User: The target is a Fis family transcriptional regulator from Cyanobacteriota, possibly just one domain: MEPVSLIVTALTAGAVAAAKDTAEKGVKDTYQGLKTLIKRKFANDALAQAMVEAKPEDIKKAEGLLKDKIVEAGVDKDNEITKLAQDLLDKLQEQPGGQQIITQNISNVKYAATSGTGNASISGITEHGTSKDD

The starting nanobody is: QVQLQESGGGLVQPGGSLRLSCAASGSIESILGMGWYRQPPGKQREWVATIFKGGPILYADSVKGRFAISRDNAKNTVYLQMNDLKPEDTAVYYCNAYEKNGESWGQGTQVTVSS

Structure prediction before any mutation:
Amino acid sequence: MEPVSLIVTALTAGAVAAAKDTAEKGVKDTYQGLKTLIKRKFANDALAQAMVEAKPEDIKKAEGLLKDKIVEAGVDKDNEITKLAQDLLDKLQEQPGGQQIITQNISNVKYAATSGTGNASISGITEHGTSKDD
Amino acid sequence: QVQLQESGGGLVQPGGSLRLSCAASGSIESILGMGWYRQPPGKQREWVATIFKGGPILYADSVKGRFAISRDNAKNTVYLQMNDLKPEDTAVYYCNAYEKNGESWGQGTQVTVSS
Repeated sequence: MEPVSLIVTALTAGAVAAAKDTAEKGVKDTYQGLKTLIKRKFANDALAQAMVEAKPEDIKKAEGLLKDKIVEAGVDKDNEITKLAQDLLDKLQEQPGGQQIITQNISNVKYAATSGTGNASISGITEHGTSKDD
Repeated sequence: QVQLQESGGGLVQPGGSLRLSCAASGSIESILGMGWYRQPPGKQREWVATIFKGGPILYADSVKGRFAISRDNAKNTVYLQMNDLKPEDTAVYYCNAYEKNGESWGQGTQVTVSS
């Protein structure tokens, strides 16, 4: 999964998972750590900070602007952030129902989607963290 | 480029209400979101509220429950209904529009909350 989509997926799936009463402490802690690191990159952008804290459905609807802010602030180039986003998705895959949460909240690459050879078909589906699981 | 025209500022007593308007013109199809910032006297400009193209609305914690942002798509206008106004809401209020590769700003409208 490309870094921008990885980060957005981790934020939305993390928000859903961390809110559950069955959420493991590791999932909650990793999600909070991810938000903290991302908000540091957005230190001078209160709107972007608020988007990071928004409900999953609101993030998904405002996804285009959030992705642009991620690129503008270099969030997608930060190895600590991308590693933590991946760690969060890995922890979600280990808990019951976690793969379904990831699948339902996967960041859609359709805003960049093209047919034929489209970049959206590229790295949008991997076996790690974004695999479709029935 | 997007051009933004603000209106509706003024003087109001504590507990009162005002409604700000921001009309957008120009390349409005490129707008991803519109919102309001404010600059209190002697302080840095701070974010207030944003409404996104897809409908989501976000507020700063300091205005939640008192302010309501809305959009009239036919007029390309965003409104900020400000209720239960307090002296700390005194500021120049700026409309802004986010686009993929930039943002546009209005000239600002003064809101003064004073007894």

How does it sit?

Reply: It lies against a helical face of the target. Every structure and outcome here is computed, and none is measured. Numbering runs sequentially along each chain, without an antibody scheme.

The binder's framework Trp47 packs on target Ala46, Leu47 and Ala50. In CDR2, Thr50 meets Leu47, Phe52 covers Met51, Ala62 and Leu65, Pro56 rests on Asp58 and Lys61, and Leu58 on Ala50 and Met51. CDR1's Leu32 touches Leu65. In CDR3, Tyr98 packs on Leu47, Leu65 and Lys69, while Lys100 forms a salt bridge with Asp68.

User: What comes of mutating the binder's leucine 32 to isoleucine, threonine 50 to leucine, phenylalanine 52 to methionine and proline 56 to tyrosine?

Reply: Predicted affinity falls sharply, and no reliable pose emerges. Four packing residues change shape together, so none can be singled out.

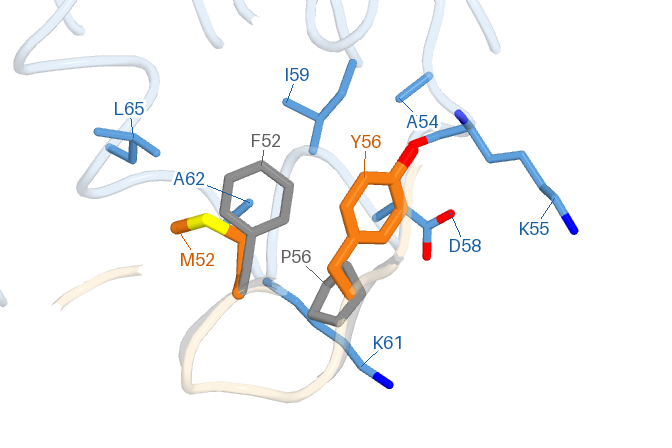
Phenylalanine 52 to methionine and proline 56 to tyrosine, overlaid on the earlier pose near target Asp58, Lys61 and Leu65, with old side chains gray, new ones orange and target residues blue. Dashes in these pictures mark polar contacts in a single prediction; the text follows the consensus of the predictions, so the two can differ.

User: And glycine 54 to tryptophan?

Reply: This is a far poorer predicted binder, with no dependable placement. Gly54 only grazes target Lys61, and this version of CDR2 may not accommodate a large ring there.

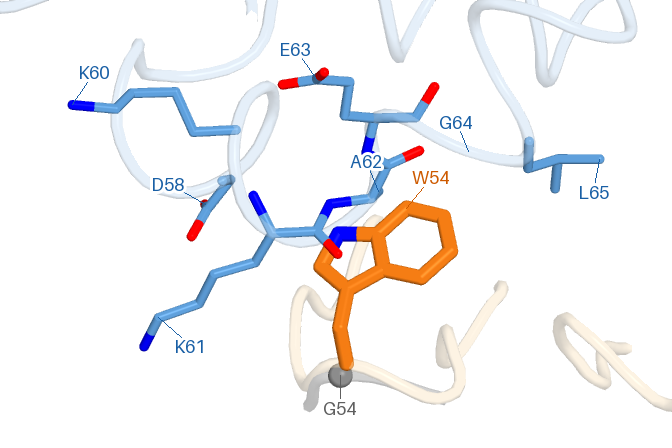
Glycine 54 to tryptophan, overlaid on the earlier pose near target Asp58 and Lys61.

User: What about leucine 32 to phenylalanine, phenylalanine 52 to glutamate, leucine 58 to proline and lysine 100 to arginine?

Reply: The set is predicted to be very damaging, leaving the pose uncertain. Glutamate would bring charge to the nonpolar patch Phe52 covers, and proline could distort the backbone, but neither is tested alone.

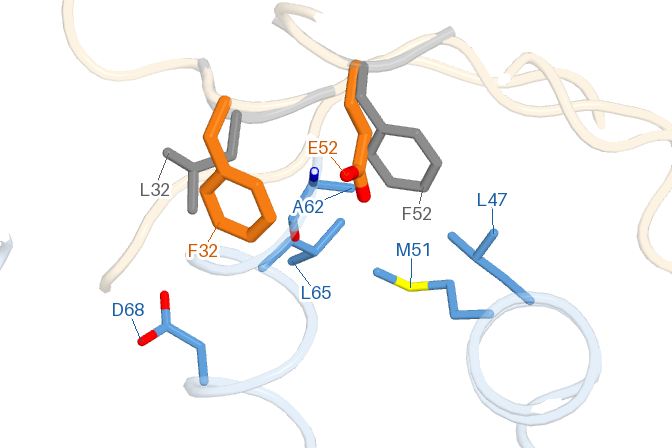
Phenylalanine 52 to glutamate and leucine 32 to phenylalanine, overlaid on the earlier pose near target Met51 and Leu65.

User: Leucine 32 to methionine, phenylalanine 52 to tyrosine, proline 56 to glutamate and lysine 100 to asparagine?

Reply: The modelled interface deteriorates badly, with no trustworthy pose. Possible causes include a glutamate beside target Asp58 and the loss of the charge that pairs with Asp68.

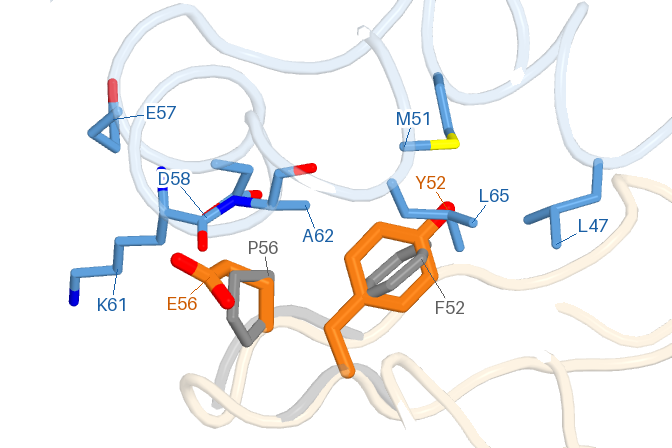
Phenylalanine 52 to tyrosine and proline 56 to glutamate, overlaid on the earlier pose near target Met51 and Asp58.

User: Glycine 54 to tryptophan, with glycine 102 to isoleucine?

Reply: The pair is expected to hurt greatly, and the binder finds no clear seat. Gly102 in CDR3 has no steady target contact, and replacing it does not rescue the tryptophan.

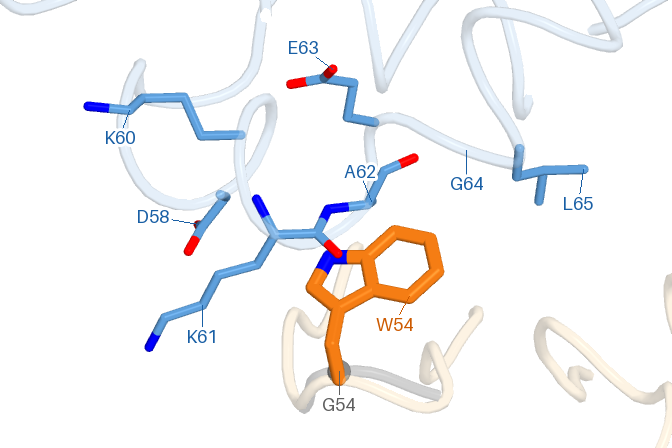
Glycine 54 to tryptophan, overlaid on the earlier pose near target Lys61 and Ala62.

User: Proline 56 to leucine, with glycine 102 to isoleucine?

Reply: Predicted affinity rises sharply, and this becomes the working design. Leu56 packs on target Asp58 and Lys61, as proline did, and Ile102 makes no steady contact. The backbone of binder Asn101 gains a hydrogen bond to Asp68, while Leu32 loses its packing on Leu65. Replacing a proline and a glycine may reshape the loops, though the contacts cannot apportion credit.

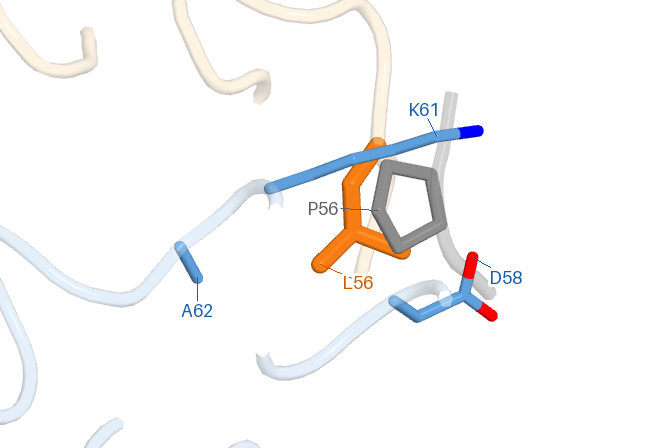
Proline 56 to leucine, beside target Asp58, Lys61 and Ala62.

User: How does lysine 100 to serine fare on that design?

Reply: It is a poorer predicted binder. Lys100 now only brushes target Asp68, as does serine, but the pose shifts and Leu56 loses its packing on Lys61. Lysine's charge may help orient the binder even without a close salt bridge.

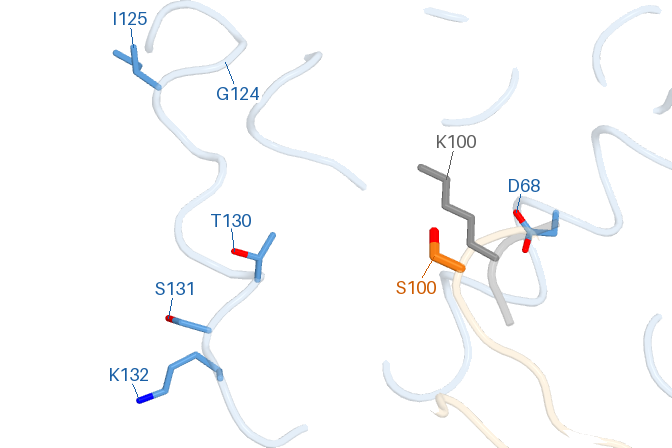
Lysine 100 to serine, with target Asp68, Ser131 and Lys132.

User: Leucine 58 to tyrosine?

Reply: Predicted affinity falls steeply, and the docking becomes unreliable. Leucine fits against target Ala50 and Met51, where a longer, rigid ring probably lacks room.

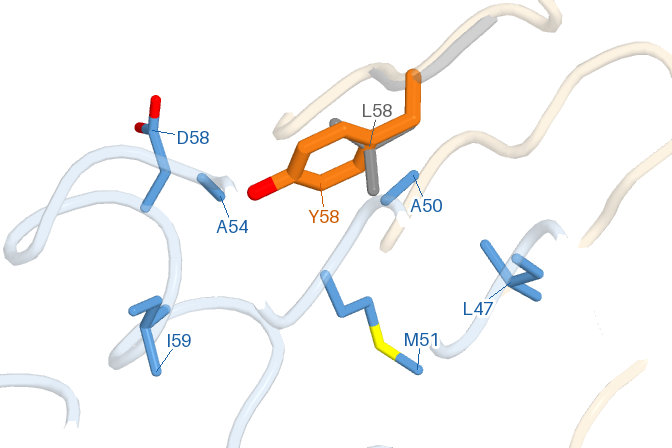
Leucine 58 to tyrosine, overlaid on the earlier pose near target Ala50 and Met51.

User: Threonine 50 to valine?

Reply: This mutation is predicted to be highly damaging, with no convincing pose. Valine is similar in size and might seem suited to target Leu47. Threonine's hydroxyl may matter, but the contacts do not show why.

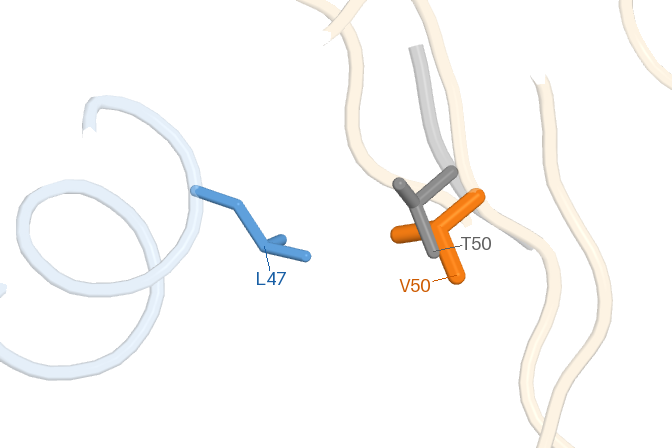
Threonine 50 to valine, beside target Leu47.

User: Leucine 56 to histidine and tyrosine 98 to phenylalanine?

Reply: Together they are expected to hurt badly, and the placement is unresolved. A polar ring replaces the leucine on target Asp58 and Lys61, while the ring on Leu47 and Leu65 loses its hydroxyl. Either could be responsible.

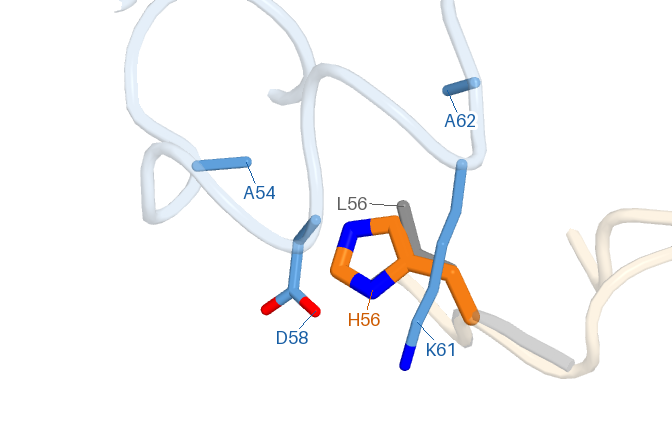
Leucine 56 to histidine, overlaid on the earlier pose near target Asp58 and Lys61.

User: Leucine 32 to histidine, threonine 50 to leucine, leucine 56 to histidine and asparagine 101 to tyrosine?

Reply: The result is a much poorer predicted binder without a settled pose. The step alters packing on target Leu47, Asp58 and Lys61, plus the residue whose backbone bonds to Asp68, so the cause is unclear.

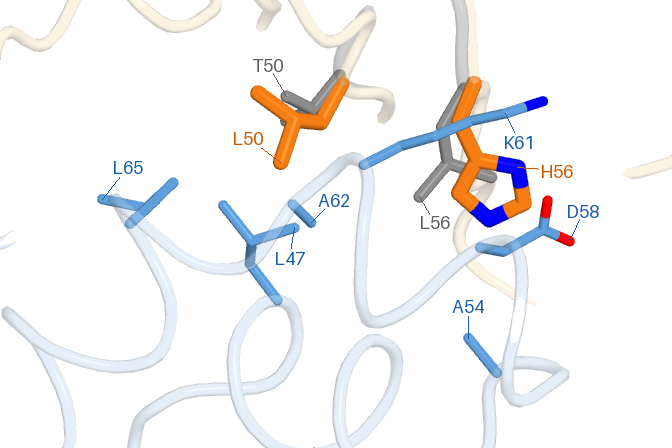
Leucine 56 to histidine and threonine 50 to leucine, overlaid on the earlier pose near target Leu47 and Asp58.

User: Leucine 32 to phenylalanine by itself?

Reply: The modelled interface improves, and Phe32 joins the working design. Leucine only skims target Gly64, Leu65 and Asp68, whereas phenylalanine packs on Gly64 and Leu65. Its flat ring likely suits the helix surface that glycine leaves open.

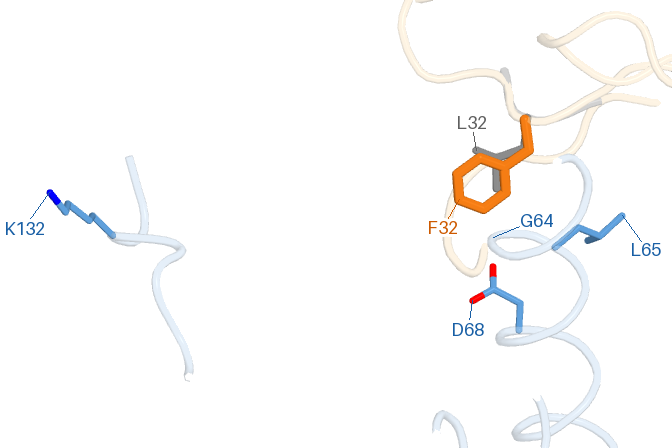
Leucine 32 to phenylalanine, beside target Gly64, Leu65 and Asp68.

User: Phenylalanine 52 to asparagine, tyrosine 98 to proline, glutamate 99 to serine and glutamate 103 to tryptophan?

Reply: Predicted affinity falls a long way, and no credible pose remains. Both aromatics on target Leu65 disappear, along with binder Glu103's salt bridge to Lys69. Removing that glutamate's possible repulsion with target Glu72 apparently cannot compensate.

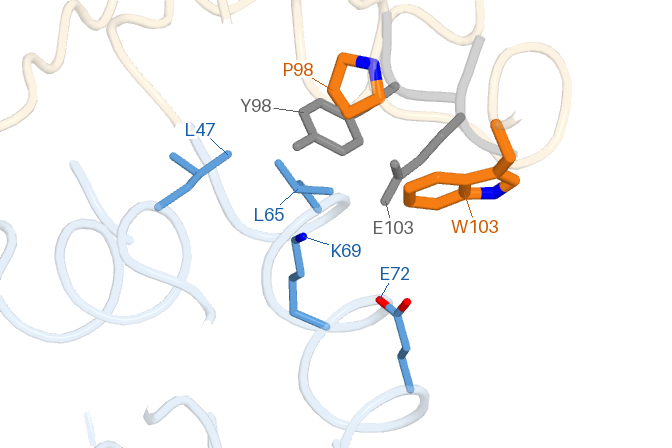
Glutamate 103 to tryptophan and tyrosine 98 to proline, overlaid on the earlier pose near target Leu65, Lys69 and Glu72.

User: Phenylalanine 32 to leucine, glycine 33 to alanine, glycine 54 to tryptophan and asparagine 101 to glycine?

Reply: The combination is predicted to be advantageous and becomes the working design. The pose shifts, and Trp54 packs on target Asp58, Lys61 and Ala62, hydrogen bonding to Asp58. Binder Tyr98 leaves Leu47, packs on Gly64, and hydrogen bonds to Asp68 and the Gly64 backbone. Glu103 no longer sits close to Glu72.

In exchange, Leu56 leaves Lys61, position 101 loses its bond to Asp68, and Leu32, like Ala33, touches Leu65 only lightly. Trp54 fares badly in earlier steps, so its fit seems to depend on the surrounding residues. No single mutation can take the credit.

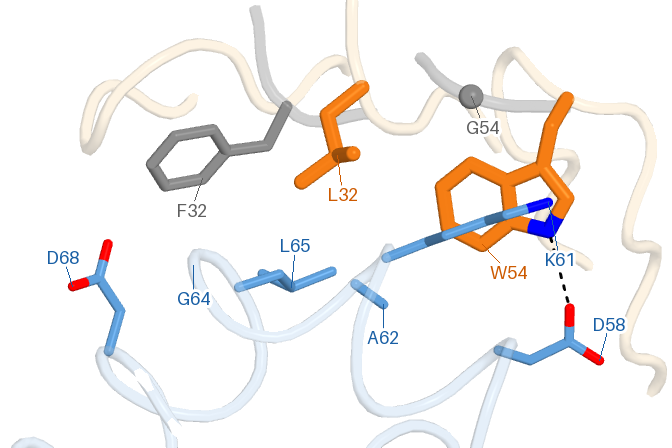
Glycine 54 to tryptophan and phenylalanine 32 to leucine, with target Asp58, Lys61 and Leu65.

User: Leucine 58 to valine?

Reply: That is expected to hurt. Valine gives up the packing on target Ala50 and Met51 and just grazes Leu47. Binder Phe52 also loses Met51, and Tyr98 its packing on Gly64. With tyrosine seemingly too large and valine too short, leucine appears well matched.

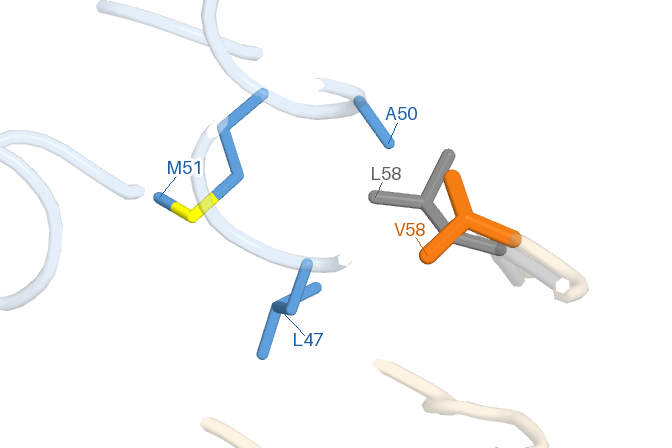
Leucine 58 to valine, beside target Leu47, Ala50 and Met51.

User: Threonine 50 to phenylalanine?

Reply: The modelled interface deteriorates. The ring packs on target Leu47, which threonine now hardly reaches, but the pose shifts and binder Phe52 loses Met51. The new contact seems to come at a neighbor's expense.

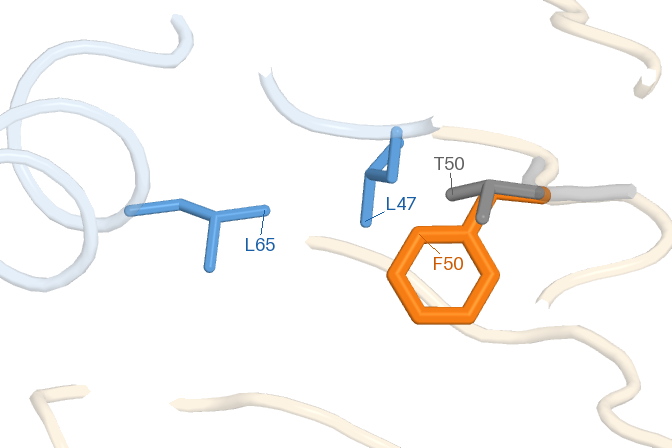
Threonine 50 to phenylalanine, beside target Leu47 and Leu65.

User: Which design comes out best, and what does this target want?

Reply: The best is the working design carrying Ala33, Trp54, Leu56, Gly101 and Ile102: QVQLQESGGGLVQPGGSLRLSCAASGSIESILAMGWYRQPPGKQREWVATIFKWGLILYADSVKGRFAISRDNAKNTVYLQMNDLKPEDTAVYYCNAYEKGIESWGQGTQVTVSS

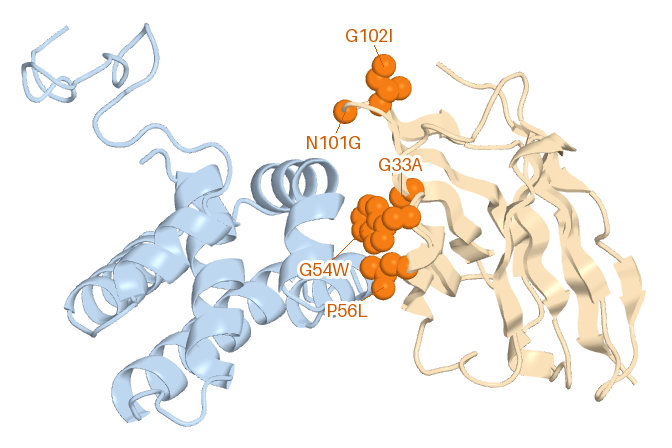
The whole final complex, with the target pale blue, the binder pale orange and side chains that differ from the start as orange spheres.

It is a far better predicted binder than the start, with a confidently modelled interface.

The predictions favor nonpolar cover for target Ala46, Leu47, Ala50, Met51, Ala62 and Leu65, supplied by binder Trp47, Phe52 and a closely fitting Leu58. Around target Asp58 and Asp68, they favor aromatics that both pack and hydrogen bond: Trp54, with Leu56 alongside, and Tyr98. Lysine is preferred to serine at binder position 100.

They argue against replacing Thr50 with a hydrophobic residue, resizing Leu58, or adding Trp54 to the otherwise unchanged starting loops. Changes to Phe52 and Tyr98 also look risky, although those appear only alongside other mutations.